Designing a nanobody against a GFA family protein

The surface this nanobody covers belongs to a GFA family protein from Pseudomonadota. It combines strands bearing positively charged arginines, a helix presenting a leucine and more arginines, a serine-rich polar stretch, and a loop tryptophan.

Target sequence: MRYEGGCLCRTVRYVSDAAPINERICHCRLCQRAIGASFNARLLFRIEDVSIEGPVRTYNSSQSLKRGFCPECGTTLFSMRESAGVMGITAGSLDDPGLFKPADHIWTSSRQPWLCLSDGLTEYPEAP

Starting nanobody: QVQLQESGGGLVQAGGSLRLSCTTSGLTSKEPDMSWFRQAPGEEREFVGAIDWSEGITDYADSVKGRFTISRDNAKNTFYLQMNSLKTEDTAVYYCAAEDPLLRKGGEPVVYWGQGTQVTVSS

Numbering runs sequentially along each chain, without an antibody scheme. Target residues are always marked as such, and all others are the binder's. At the start, CDR2 faces target R24, R42 and R81, CDR1 reaches target S62, R81 and W107, and CDR3 lies along target L30 and Y59 through Q63.

All structures and binding outcomes here come from computation, and none has been measured. Each round alters the best design so far, called the incumbent, and is judged against it.

Round 1. Q: What does P109L do in CDR3? A: Predicted binding is about the same, so the incumbent stays. Proline only grazes target S62, whereas leucine rests against target S62 and Q63, but greasy contact with this polar stretch seems to add little.

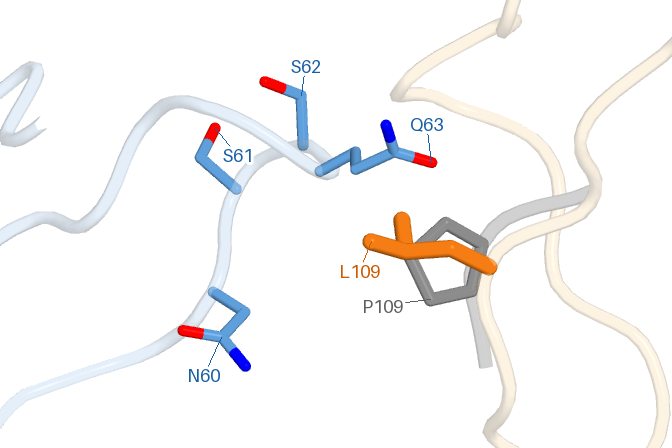
P109L beside target N60, S61, S62 and Q63, with the old side chain gray, the new one orange and target residues blue. The close-ups each come from a single predicted structure, whose polar contacts are dashed; a bond that most other predictions lack is treated as absent in the text.

Round 2. Q: How does V111L fare in CDR3? A: It comes out level in the prediction and is dropped. Either side chain leans on target Q63. Elsewhere, framework N74 gains a hydrogen bond to target E126 while R104 loses one to target Y59.

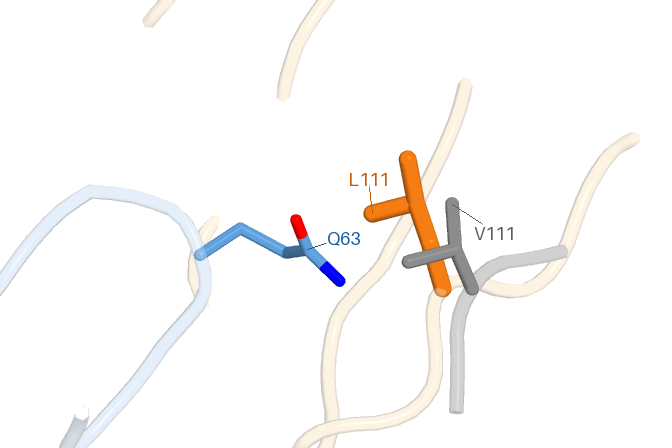
V111L next to target Q63.

Round 3. Q: What follows from W53F in CDR2? A: The design is predicted to bind better and becomes the incumbent. Both rings sit against target C28, L30 and W107. The smaller one may let CDR1 settle, since E31 gains a hydrogen bond to the backbone of target R29, and D33 gains one to target S64.

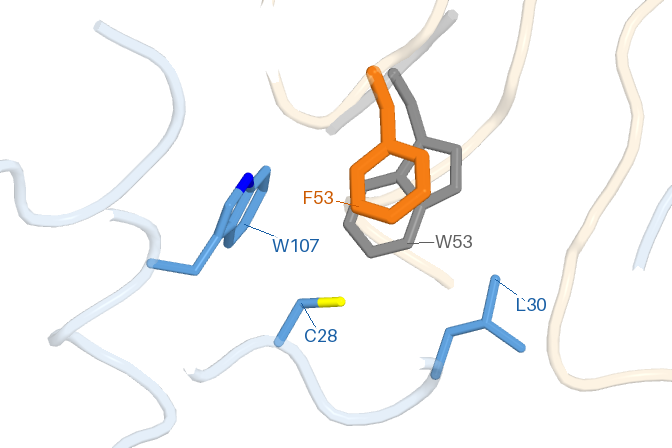
W53F among target C28, L30 and W107.

Round 4. Q: What happens when M34V, S54T, I57Y and P109R arrive together? A: The predicted effect is positive, and all are carried forward. In CDR2, T54 keeps serine's backbone hydrogen bond to target W107 and adds a hydrogen bond to target R81. Y57 lies against target R81 and A84, where isoleucine hardly reached the surface. Position 34 in CDR1 still lacks steady contact, and R109 in CDR3 touches target S62 as proline did. The CDR2 gains are a plausible cause, but no substitution can be credited alone.

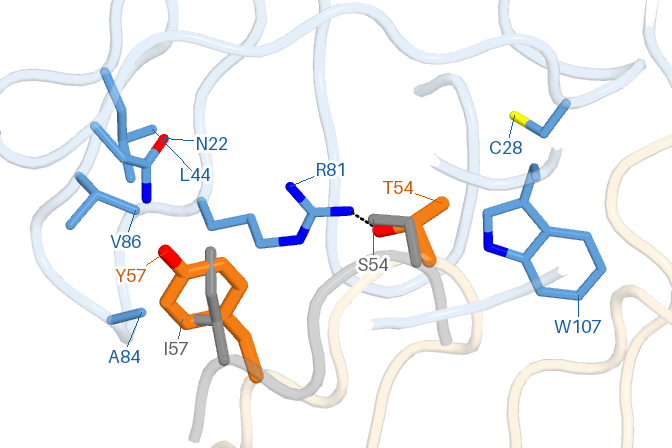
S54T and I57Y with target residues including R81, A84 and W107.

Round 5. Q: What is the effect of L102H in CDR3? A: The prediction hardly moves, and leucine stays. Histidine keeps leucine's contacts with target R29, L30 and R33, adding hydrogen bonds to target R33 and the backbone of target L30. R104 loses its bond to the backbone of target S61, which may offset that.

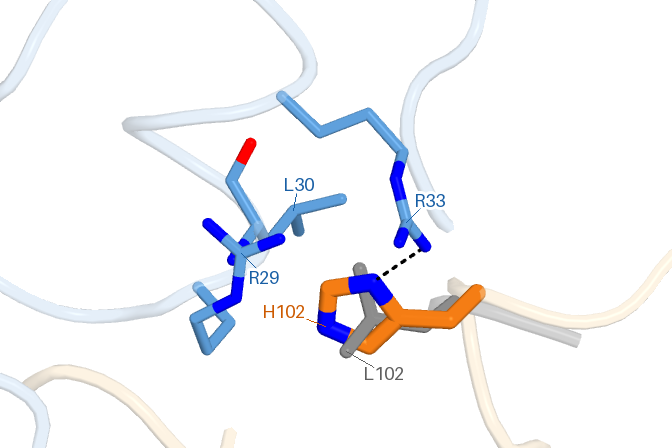
L102H beside target R29, L30 and R33.

Round 6. Q: How do F53W, T54I, P101F and L102G fare together? A: They come out behind in the prediction and are discarded. In CDR2, W53 keeps the same neighbours, but I54 lacks the hydroxyl to bond with target R81. In CDR3, F101 holds target L30 but not target S62, and glycine gives up leucine's hold on the target helix. Any of these changes could contribute.

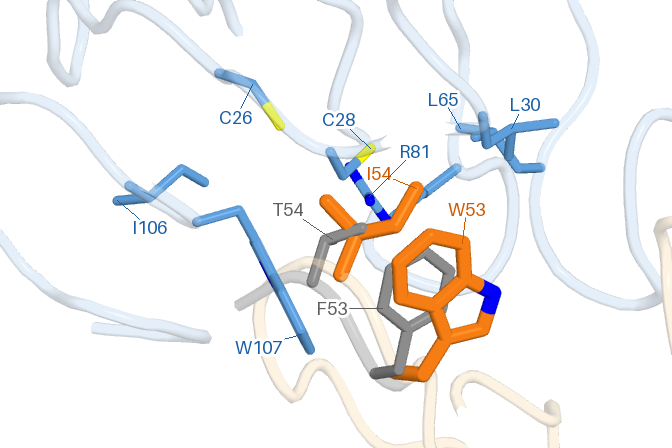
T54I and F53W with target residues including C28, L30, R81 and W107.

Round 7. Q: What about P101V in CDR3? A: The predicted effect is neutral, so proline remains. Valine preserves the nonpolar contact with target L30 and loses the one with target S62, suggesting that the latter is dispensable.

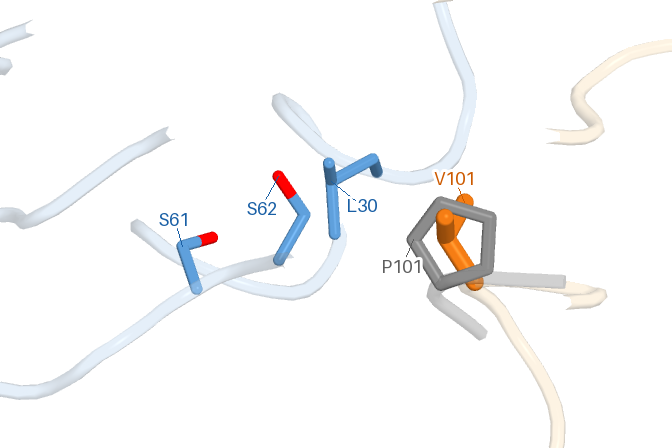
P101V near target L30, S61 and S62.

Round 8. Q: What does D59E do in CDR2? A: It ties with the incumbent in the prediction and is set aside. The longer acid still touches target S83 but loses aspartate's hydrogen bond to it, apparently at little cost.

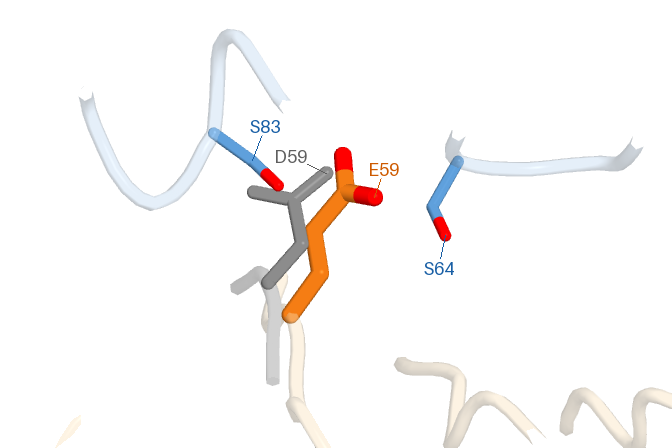
D59E near target S64 and S83.

Round 9. Q: How does E55S fare in CDR2? A: It is predicted to bind far worse, and E55 stays. Glutamate forms salt bridges with target R24 and R42 and rests on target I106 and P128. With serine, the binder cannot be placed reliably. A short, neutral side chain presumably can neither reach those arginines nor balance their charge.

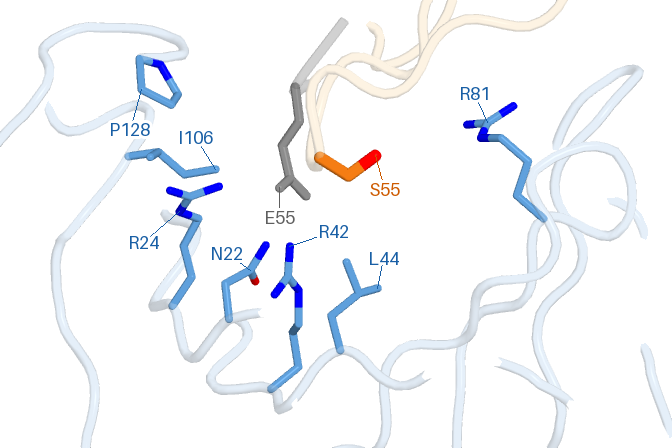
E55S with target residues including R24, R42, I106 and P128.

Round 10. Q: What follows from Y57V in CDR2? A: The predicted effect is negative, so tyrosine is retained. Valine still meets target R81 but loses target A84. Given isoleucine's marginal contact earlier, this site seems to favor the reach of a ring.

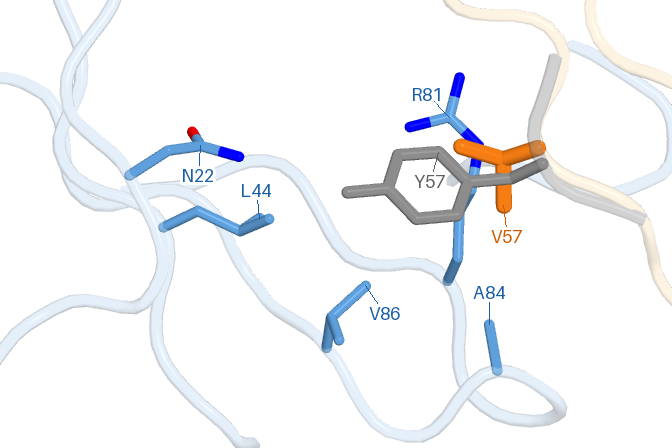
Y57V among target N22, L44, R81, A84 and V86.

Round 11. Q: What happens with D52L in CDR2? A: It comes out far behind in the prediction and is rejected. Aspartate sits against target R81 in a salt bridge, while the leucine variant yields no trustworthy binding arrangement. Removing the arginine's charge partner is the likely cause.

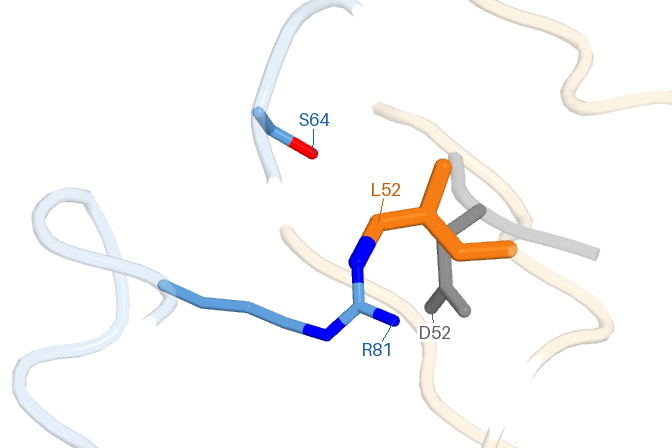
D52L beside target S64 and R81.

Round 12. Q: What is the effect of D33E in CDR1? A: Predicted binding holds steady, and the incumbent is unchanged. Glutamate keeps the hydrogen bond to target S62 and adds bonds to the side chain and backbone of target S64. These may merely replace bonds to water.

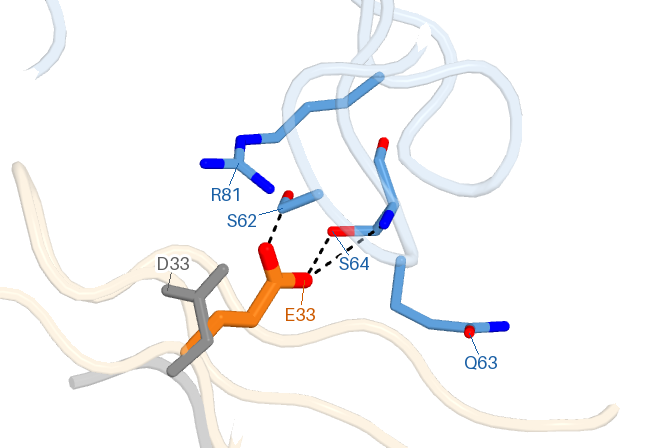
D33E near target S62, Q63, S64 and R81.

Round 13. Q: What does T54E do in CDR2? A: The prediction is about even, so threonine stays. The hydrogen bond to target R81 becomes a salt bridge, contact with target C26 appears, and the backbone bond to target W107 persists. With D52 already paired to that arginine, another acid may be redundant.

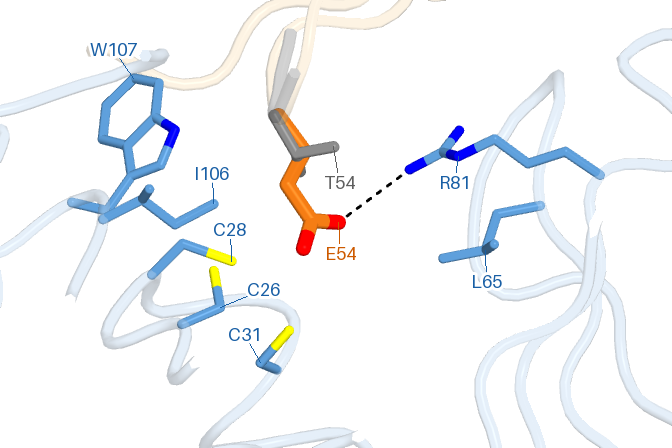
T54E with target residues including C26, R81 and W107.

Round 14. Q: How does P32N fare in CDR1? A: It comes out ahead in the prediction, giving a new incumbent. Neither residue touches the target steadily, so direct contact does not explain this. Replacing rigid proline may let the loop adjust, as K30 now rests on target W107 and forms a salt bridge with target E126.

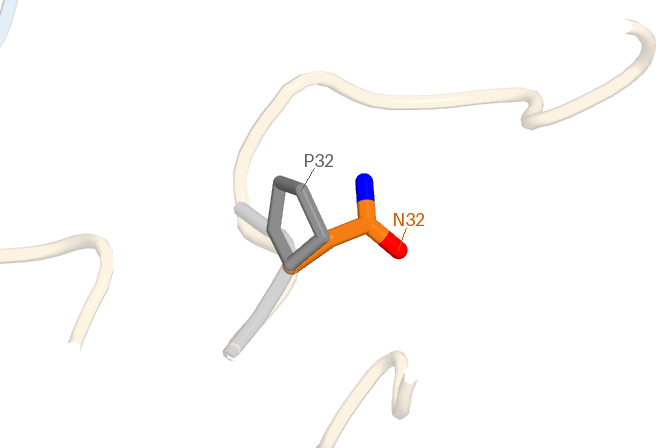
P32N, with no target residue close enough to be drawn.

Round 15. Q: What about L102D in CDR3? A: The variant is predicted to bind worse and is dropped. Aspartate forms a salt bridge with target R33 but gives up leucine's snug fit against target R29, L30 and R33. Charge pairing apparently cannot replace coverage of this helix.

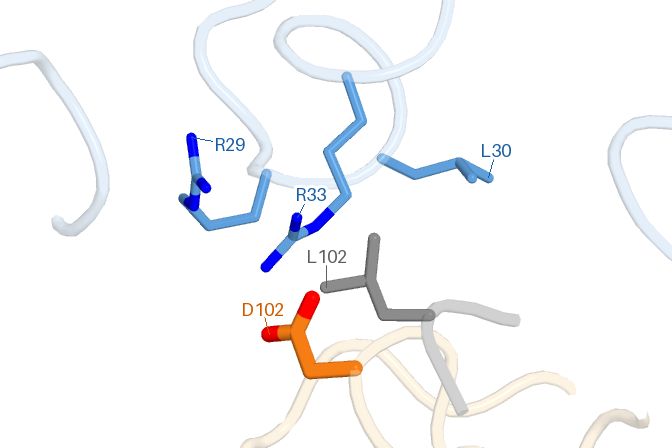
L102D beside target R29, L30 and R33.

Round 16. Q: What does L102H do in the present incumbent? A: The predicted effect is positive, and histidine is adopted. Like leucine it covers target R29 and L30, while it meets target R33 through a hydrogen bond. Elsewhere, D33 bonds to target S64 and E99 to the backbone of target Q63. Only P32N separates this from round 5, so the benefit may depend on CDR1.

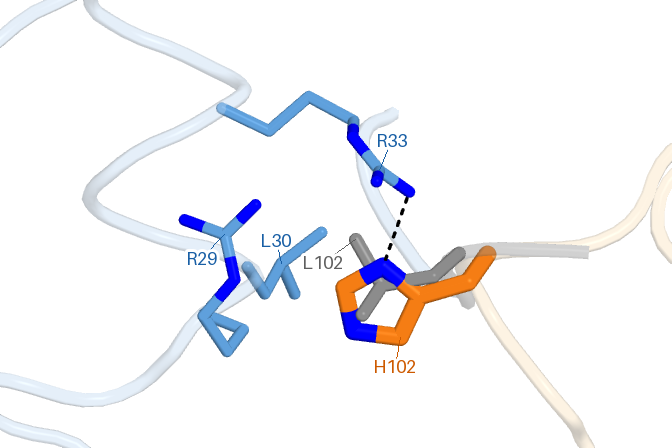
L102H with target R29, L30 and R33.

Round 17. Q: What happens when E31F, D33T, S35N and A50T are combined? A: The design is predicted to bind far worse, and none is kept. In CDR1, F31 loses glutamate's contacts with target C28, R29, L30 and W107, T33 loses the hydrogen bond to target S64, and N35 loses the one to target Q63. T50 in CDR2 meets target Q63 more fully than alanine, but the binder shifts and K30 parts from target E126. Disruption of CDR1's polar network probably matters, though the substitutions cannot be separated.

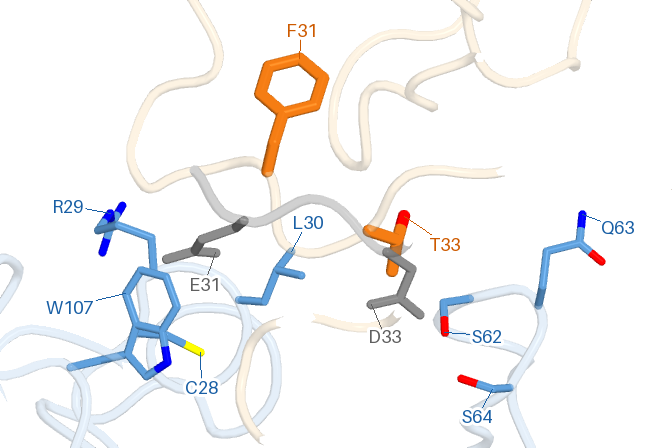
E31F and D33T with target residues including R29, L30, S64 and W107.

Round 18. Q: How does F53W fare alone in CDR2? A: It comes out behind in the prediction, so phenylalanine stays. Both rings contact target C28, L30 and W107, but with tryptophan E31 loses touch with target W107. This agrees with round 3 and suggests that the larger ring crowds CDR1.

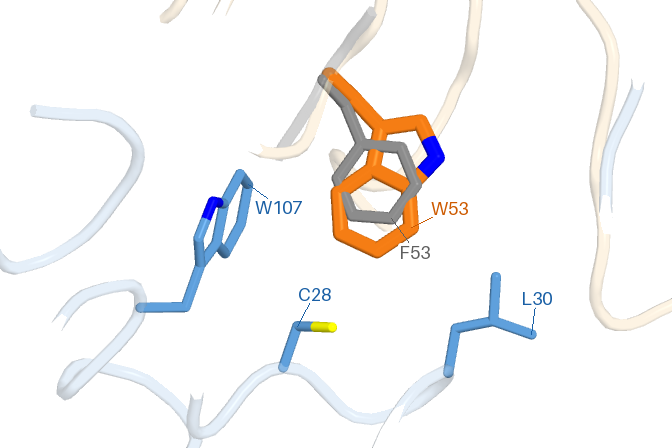
F53W among target C28, L30 and W107.

The best design overall comes from round 16 and is predicted to bind far better than the start, with a confidently modelled interface. It carries P32N, M34V, W53F, S54T, I57Y, L102H and P109R.

Final nanobody: QVQLQESGGGLVQAGGSLRLSCTTSGLTSKENDVSWFRQAPGEEREFVGAIDFTEGYTDYADSVKGRFTISRDNAKNTFYLQMNSLKTEDTAVYYCAAEDPHLRKGGERVVYWGQGTQVTVSS

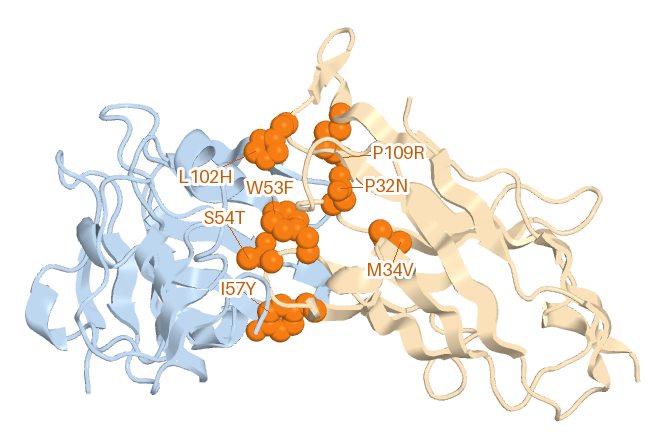
The whole final complex, with the target pale blue, the binder pale orange and side chains that differ from the start as orange spheres.

Against this target, the predictions favor an acidic CDR2, with D52 paired to target R81 and E55 to target R24 and R42. Around these they prefer phenylalanine over tryptophan at 53 and tyrosine over valine at 57, while 54 accepts threonine or glutamate as a polar partner for target R81.

In CDR1 they favor asparagine over proline at 32, within a polar network running through K30, E31, D33 and S35. In CDR3, position 102 does best with enough bulk to cover the target helix, and histidine leads once N32 is present. The single substitutions tried at 33, 59, 101, 109 and 111 make little predicted difference. The changes to avoid are removing the acid at 52 or 55, replacing CDR1's polar contacts wholesale, and trading helix coverage at 102 for charge alone.